The target is ATP-dependent RNA helicase vasa, isoform A, from Orchesella cincta, possibly just one domain of it.

Target sequence: MVNDDKKILVFCNTIEKVKELVDFLQYKEFQVGGIHSELTQPERTQSLKDFDSGHSNVLIATSVAARGLNITGVDLVLNYELPTDINDYIQRIGRTGRVGVAGETLSFYDEDVDADLAKDLVTALKSGNQTVPEFLSTACAGDVDEKEFEMSEEVLYFRMKKLNVKRPLDTFEEEDAW

Starting minibinder: MKIYIIKIKSDNFYSEILGEELFKNNKKEFKALLKYIKENPELSDEEILKLFFEFILKIFLSQ

The two are predicted to dock like this:
């Protein structure tokens, strides 16, 4: 019974990857659905119904497709691909957890693709009192342009304060309201 | 909230994952996955990632 109650929301950045992962997991006999803009409305409604009812435990989506839907309170948000924008990351992870129940997130980080996000990830993790993996700290330290650092230091300070990551349990305001 | 970030495509990917608390109660199954990957060197990085993705999903759904 408990295992049938678990819900996982998986994010990818392209419709092609959503389709690929749905096919792969279906072949592996998972109860999985997908949401993306190429689905017909009946297909979209059915995927959401299956996920909401627990007939499927895993829903794979793009950020755009998920943003139009009120998908919240899942047990795990998995970023198969990280987004390019830290605000998108924050919105994705905000869908996990609910009042009184901590959620979990897991992200695959590809240094060939995601390096530009590393600084924002470190800032977000520190704001949320999370442990920062060493590979992320190293990625930030090795590439600081001293000229950019000096010119944008005050701007970075204000951006860091605005990007303060809110944990669902501590500061939930947005996820369930929509 | 527990946040996991796993660096993929690294030389230390497998050894770093073995040390993570996420996998500590499934070390036998994880080591079997690593053995399978080593025995199938033709697997692409993408195929390997999908295998870890599947494994992670099974861990969370079995909790």
């Amino acid at each position: 019974m408990v295992n049938d109650d678990k819900k996982i929301l998986v994010f990818c950045n392209t419709i092609e990857k959503v389709k690929e992962l749905v096919d792969f997991l279906q072949y592996k006999e998972f109860q999985v659905g997908g949401i993306h803009s190429e689905l017909t409305q009946p297909e979209r409604t059915q995927s959401l119904k299956d996920f909401d009812s627990g007939h499927s435990n895993v829903l794979i989506a793009t950020s755009v497709a998920a943003r139009g839907l009120n998908i919240t309170g899942v047990d795990l948000v998995l970023n198969y691909e990280l987004p390019t924008d830290i605000n998108d990351y924050i919105q994705r992870i905000g869908r996990t957890g609910r009042v009184g129940v901590a959620g979990e997130t897991l992200s695959f980080y590809d240094e060939d693709v995601d390096a530009d996000l590393a600084k924002d990830l470190v800032t977000a993790l520190k704001s949320g009192n999370q442990t920062v993996p060493e590979f992320l700290s190293t990625a930030c330290a090795g590439d600081v342009d001293e000229k950019e650092f000096e010119m944008s230091e005050e701007v970075l300070y204000f951006r860091m304060k605005k990007l303060n990551v809110k944990r669902p349990l501590d500061t939930f305001e947005e996820e369930d309201a929509w | 909230m527990k946040i996991y970030i796993i660096k993929i495509k690294s030389d230390n990917f497998y050894s770093e994952i073995l040390g993570e608390e996420l996998f500590k109660n499934n070390k036998k199954e994880f080591k079997a996955l690593l053995k399978y990957i080593k025995e199938n060197p033709e697997l692409s990085d993408e195929e390997i990632l999908k295998l870890f993705f599947e494994f992670i999903l099974k861990i969370f759904l079995s909790q």

All structures and binding effects here are computer predictions, not measurements.

Step 1 is F13L+L57I, and predicted affinity stays about the same. Binder position 13, in the first helix, makes no steady contact with either side chain. In the third helix, Leu57 rests against the target's Ile8, Leu25 and Phe30. Isoleucine gives up Leu25 but keeps the others, which seems tolerable. The starting sequence remains the best design so far.

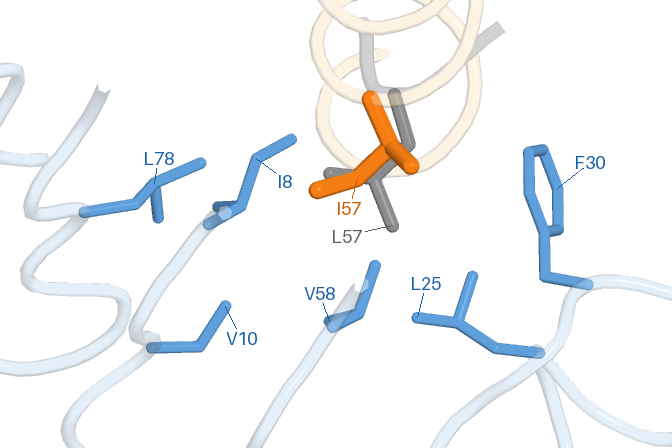
L57I near target Ile8, Leu25 and Phe30, with the old side chain gray, the new one orange and target residues blue. In every panel, a dashed line is a polar contact in that particular model; a bond that most other predictions lack is treated as absent in the text.

With K7A+F53H in step 2, predicted affinity falls sharply. Phe53, on the binder's third helix, fills a hydrophobic patch formed by target Val10, Leu21, Leu25, Leu78, Tyr80 and Phe108. Histidine loses Leu25 and puts a polar ring in greasy surroundings, a likely cost. On the binder's strand, Ala7 also sheds the lysine's contacts with target Tyr109 and Glu111, so either swap could contribute.

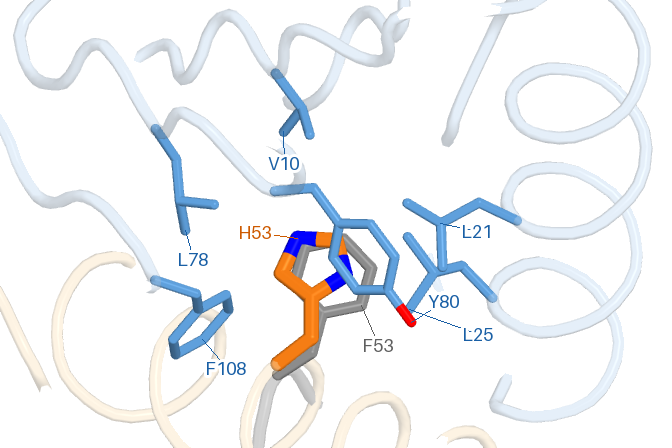
F53H among target Val10, Leu21, Leu25, Leu78, Tyr80 and Phe108.

Step 3, I8N+L49W+K58I, is predicted to destabilize the complex. Just past the binder's strand, Asn8 trades the isoleucine's packing against target Phe108 for hydrogen bonds to Asp110 and the Glu111 backbone. In the third helix, Trp49 loses target Tyr80, while Ile58 still meets target Phe30. The binder shifts, and its Lys9 parts from target Asp110. The new hydrogen bonds apparently cannot cover these losses.

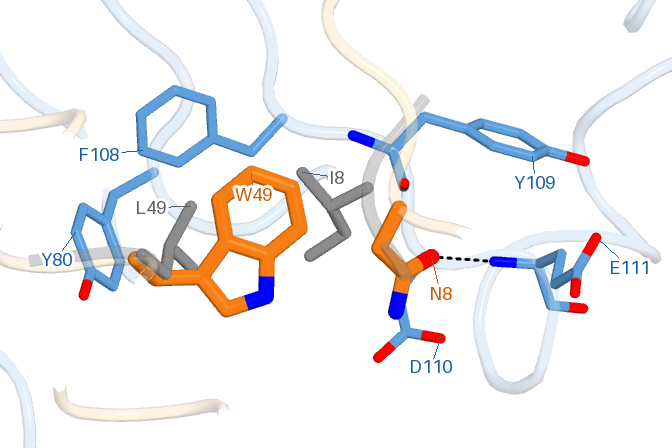
I8N and L49W near target Tyr80, Phe108 and Asp110, with the old binder laid onto the new pose.

Step 4 tries K7M+E54L+I56Y, and predicted affinity falls. The binder's Met7 and, in the third helix, Leu54 keep their predecessors' packing but cannot form salt bridges to target Glu111 and Lys28, respectively. Further along that helix, Tyr56 holds target Leu106 but loses Phe108. Lost charge pairing and an awkwardly large ring are both plausible causes.

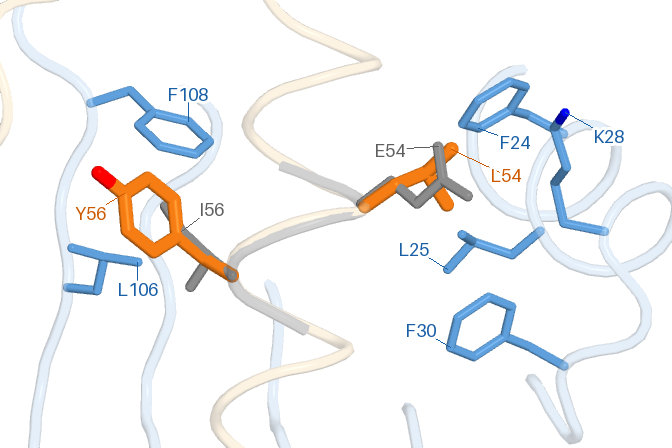
E54L and I56Y near target Lys28, Leu106 and Phe108, with the old binder laid onto the new pose.

K7E+I56V, in step 5, leaves predicted affinity essentially level and is not kept. The binder's Glu7 still lies against target Tyr109 and Phe135, but now faces Glu111 with a like charge. Binder Val56 loses target Phe108. Neighbors may compensate, as binder Lys9 pairs with target Asp112 and binder Phe52 reaches Phe108. The salt bridge at position 7 therefore looks dispensable, at least in this combination.

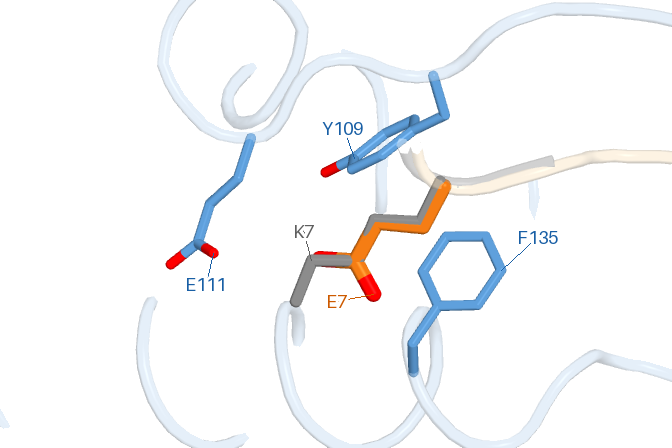
K7E beside target Tyr109, Glu111 and Phe135.

Step 6 brings M1L+I3H, with no clear change in predicted affinity. At the binder's N-terminus, Met1 touches target Ile93, Thr96 and Thr105, and leucine exchanges these for Gly103. His3, in the strand, keeps the isoleucine's contacts with target Leu125 and Gln130, picks up Ile93 and Thr105, and hydrogen-bonds to Tyr89. Gains and losses may cancel, and the starting design stays.

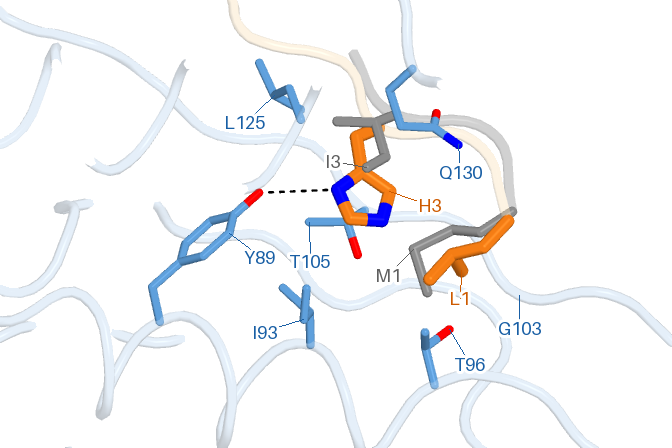
M1L and I3H near target Tyr89, Ile93, Thr105 and Gln130.

In step 7, I6F+E20N+L49I, predicted affinity rises. Like the isoleucine before it, binder Phe6 covers target Leu106 and forms backbone hydrogen bonds with Ser107 and Tyr109. Binder Ile49 keeps the leucine's partners, target Tyr80 and Phe108, and loop position 20 has no steady contact before or after. The binder's Glu46 no longer sits close to the target's Glu20, which may ease repulsion, but the contacts single out no swap. All three carry forward in the new best design so far.

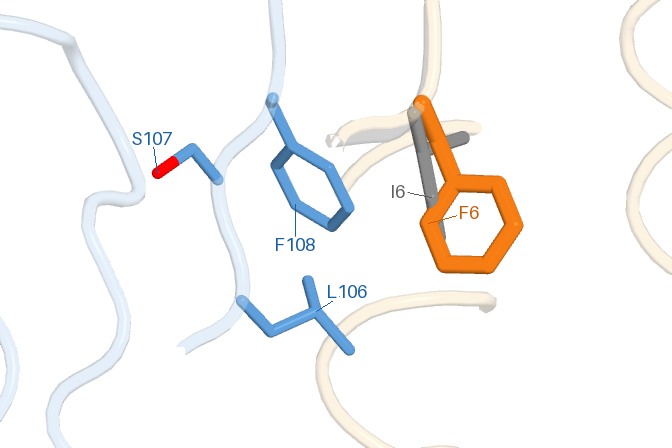
I6F beside target Leu106, Ser107 and Phe108.

Step 8, K7F+K9R+L57F, is predicted to destabilize the complex severely. Binder Phe57 keeps the leucine's partners and extends to target Val10, Val58 and Leu78. Binder Phe7 loses the salt bridge to target Glu111, while Arg9, in the following loop, pairs with Asp112 as well as Asp110. Despite the added contacts, the binder moves, perhaps because the ring at 57 is too bulky for its site.

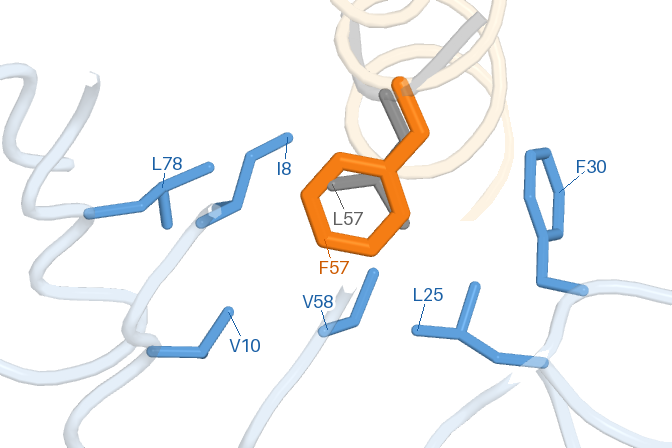
L57F among target Ile8, Val10, Leu25, Phe30, Val58 and Leu78, with the old binder laid onto the new pose.

For E16Q+L57I in step 9, predicted affinity hardly moves. Binder Glu16, in the first helix, has no steady partner, and glutamine only grazes target Phe135. Binder Ile57 again lets go of target Leu25 while holding Ile8 and Phe30, supporting the idea that either aliphatic shape fits. Neither swap is kept.

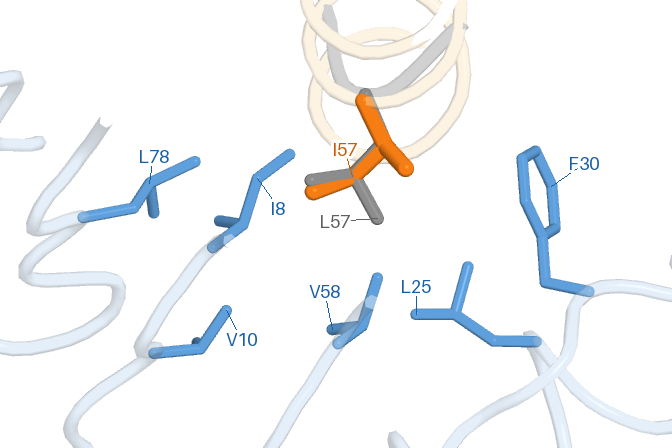
L57I near target Ile8, Leu25 and Phe30.

Step 10 puts leucines along the binder's strand with I5L+F6L+K7L, and predicted affinity falls. Leu5 exchanges target Phe135 for Pro133, Leu6 adds target Phe108, and Leu7 keeps its packing without the Glu111 salt bridge. The contacts offer no clear cause. Leucine generally favors strands less than isoleucine or phenylalanine does, which may matter here.

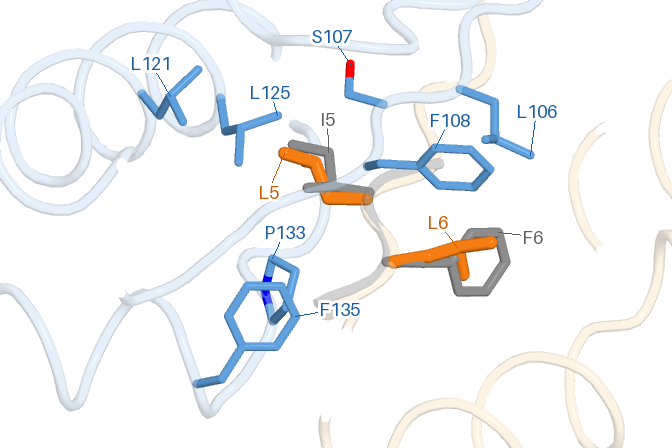
I5L and F6L near target Leu106, Phe108, Pro133 and Phe135, with the old binder laid onto the new pose.

Y4F+F6N+E46Y, in step 11, is predicted to destabilize the complex. Binder Tyr4 and Phe6 normally flank target Leu106 and pair through their backbones with the target's Thr105, Ser107 and Tyr109. Their replacements make no steady contact, and the binder shifts. In the third helix, Tyr46 gains a hydrogen bond to target Glu20, where the glutamate only brushed Tyr80. Asparagine is a poor strand former and may undo the pairing, though it is not tested alone.

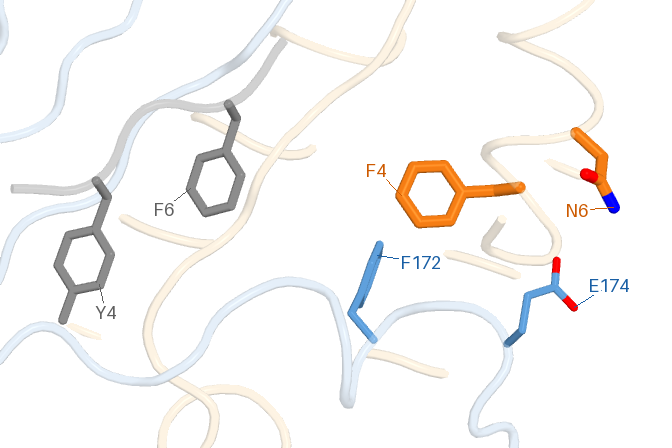
F6N and Y4F with target Phe172 and Glu174, with the old binder laid onto the new pose.

Step 12 combines E16Q+F30L, and predicted affinity rises. Binder Gln16 again just skims target Phe135, and position 30, in the binder's second helix, has no steady target contact as phenylalanine or leucine. The interface does not explain the gain. Since E16Q brought no gain alongside L57I, F30L may be helping through the binder's own fold, but that is a guess. Both swaps join the best design so far.

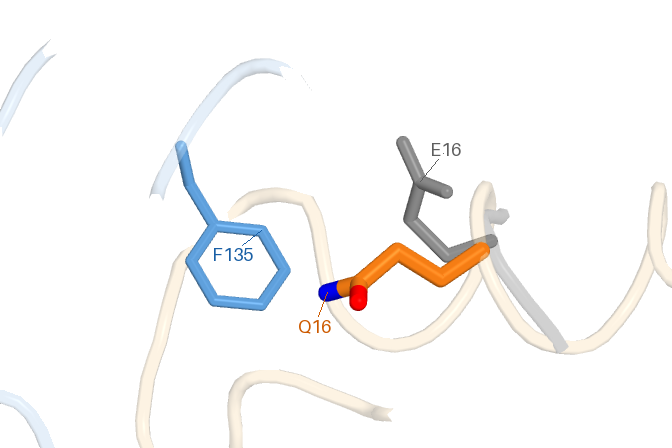
E16Q beside target Phe135.

With I8A+F13L in step 13, predicted affinity drops steeply. Binder Ala8 keeps the backbone hydrogen bond to target Tyr109 but is too short to reach Phe108 and Asp110 as isoleucine does. The binder shifts, and its Lys7 comes away from Tyr109. Binder Leu13 makes no steady contact and was tolerated in step 1, so suspicion falls mainly on I8A.

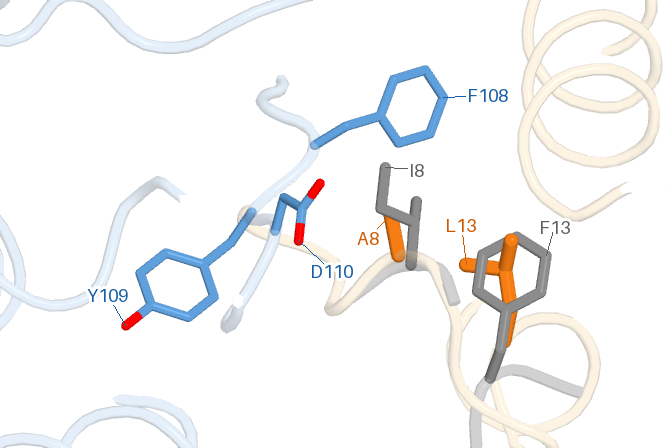
I8A and F13L, shown with target Phe108, Tyr109 and Asp110.

Step 14, I8A+L57I, is predicted to destabilize the complex. Binder Ala8 loses the same packing, and binder Lys7 again leaves target Tyr109. Binder Ile57 gives up target Leu25, as it did without apparent cost in earlier steps. That points to the missing side chain at position 8.

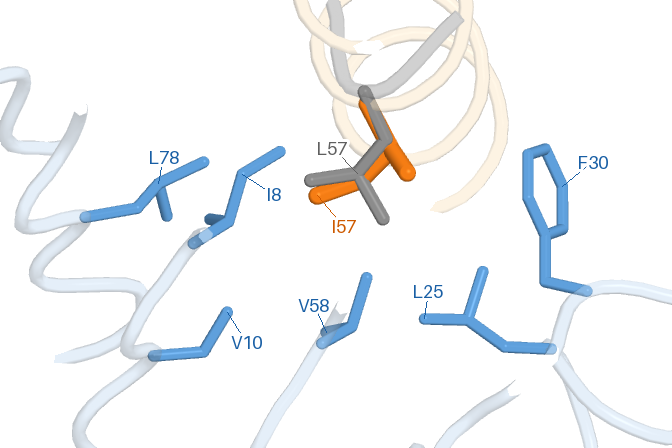
L57I near target Ile8, Leu25 and Phe30.

Step 15 tries K2H+K7F+I49E, and predicted affinity falls. At the start of the binder's strand, His2 keeps the backbone pairing but loses contact with target Glu104. Binder Phe7 gives up the Glu111 salt bridge, and neighboring Ile8 loses its backbone bond to target Tyr109. Binder Glu49 hydrogen-bonds to target Tyr80 but brings a charge against Phe108, probably a poor exchange for isoleucine. The swaps' effects cannot be separated.

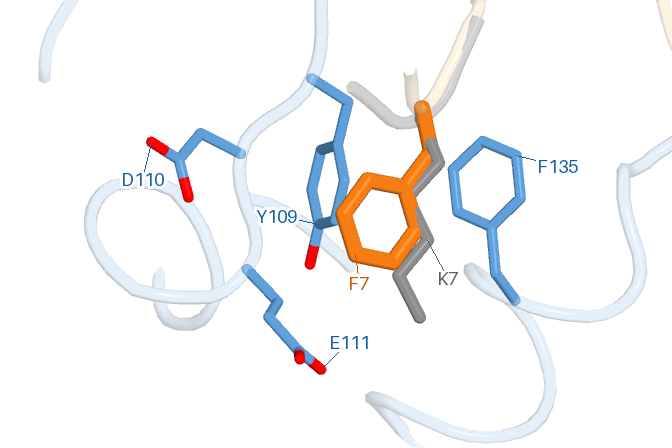
K7F beside target Tyr109, Asp110, Glu111 and Phe135.

For I8A+S10A in step 16, predicted affinity falls. Binder loop position 10 has no steady contact as serine or alanine, while Ala8 once more forfeits target Phe108 and Asp110. Every design carrying I8A does worse, whatever accompanies it, which suggests the isoleucine anchors this end of the strand.

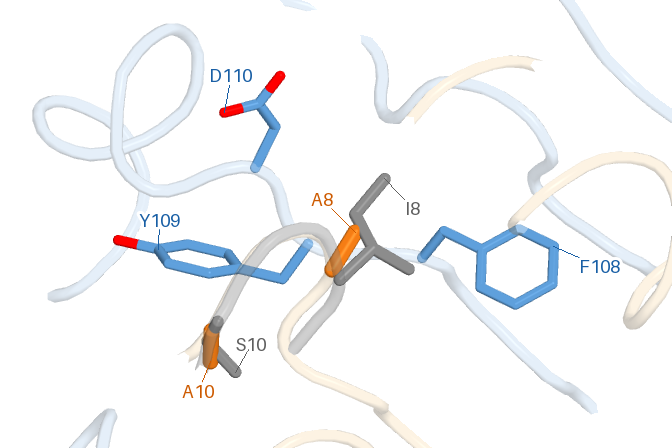
I8A and S10A, shown with target Phe108, Tyr109 and Asp110.

Step 17, M1N+L57N, is predicted to destabilize the complex greatly. No reliable binding arrangement emerges, so the new contacts cannot be read. The swaps remove binder Met1, which touches target Thr96, and binder Leu57, which nestles against target Ile8, Leu25 and Phe30. A polar amide probably suits that second, hydrophobic site badly, although both swaps may contribute.

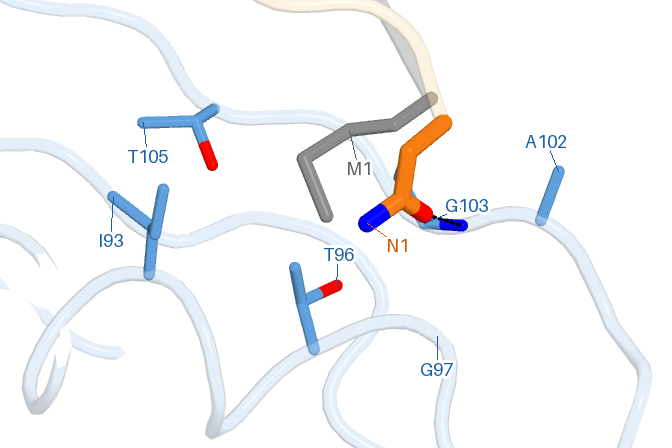
M1N near target Ile93, Thr96, Gly103 and Thr105.

The overall best is the step 12 design, which carries I6F+E16Q+E20N+F30L+L49I. It has higher predicted affinity than the start and a confidently modelled interface.

Final sequence: MKIYIFKIKSDNFYSQILGNELFKNNKKELKALLKYIKENPELSDEEIIKLFFEFILKIFLSQ

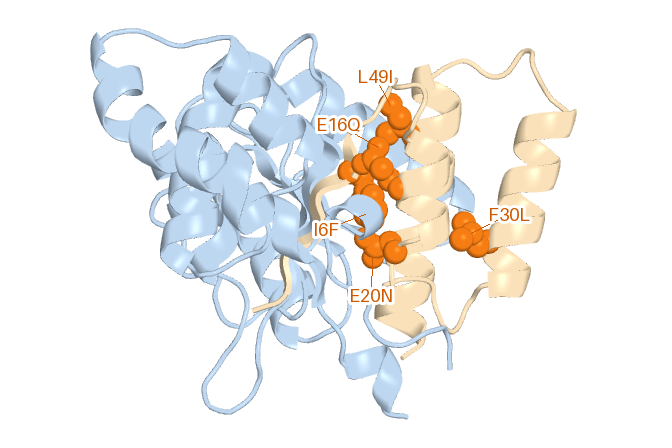
The final complex, with the target pale blue, the binder pale orange and side chains that differ from the start as orange spheres.

For this target, the predictions favor a binder that pairs a strand with the target's backbone from Gly103 to Tyr109 and lays a helix over the adjoining hydrophobic patch. On the strand side, they favor strand-forming residues, including binder Tyr4 and Phe6 against target Leu106, followed by Ile8 against target Phe108. Lys7 and Lys9 complement the target's acidic Glu111 and Asp110, though the charge at 7 appears negotiable.

On the binder's helix, they favor phenylalanine at 53 and medium-sized aliphatic side chains at 49, 56 and 57, with Lys50 and Glu54 pairing with target Glu20 and Lys28. They disfavor shrinking binder Ile8. More tentatively, since the swaps come in groups, they disfavor polar residues at 6, 8, 49, 53 or 57 and bulky rings at 49, 56 or 57. Extra contacts alone do not ensure higher predicted affinity, and positions with little target contact can still matter.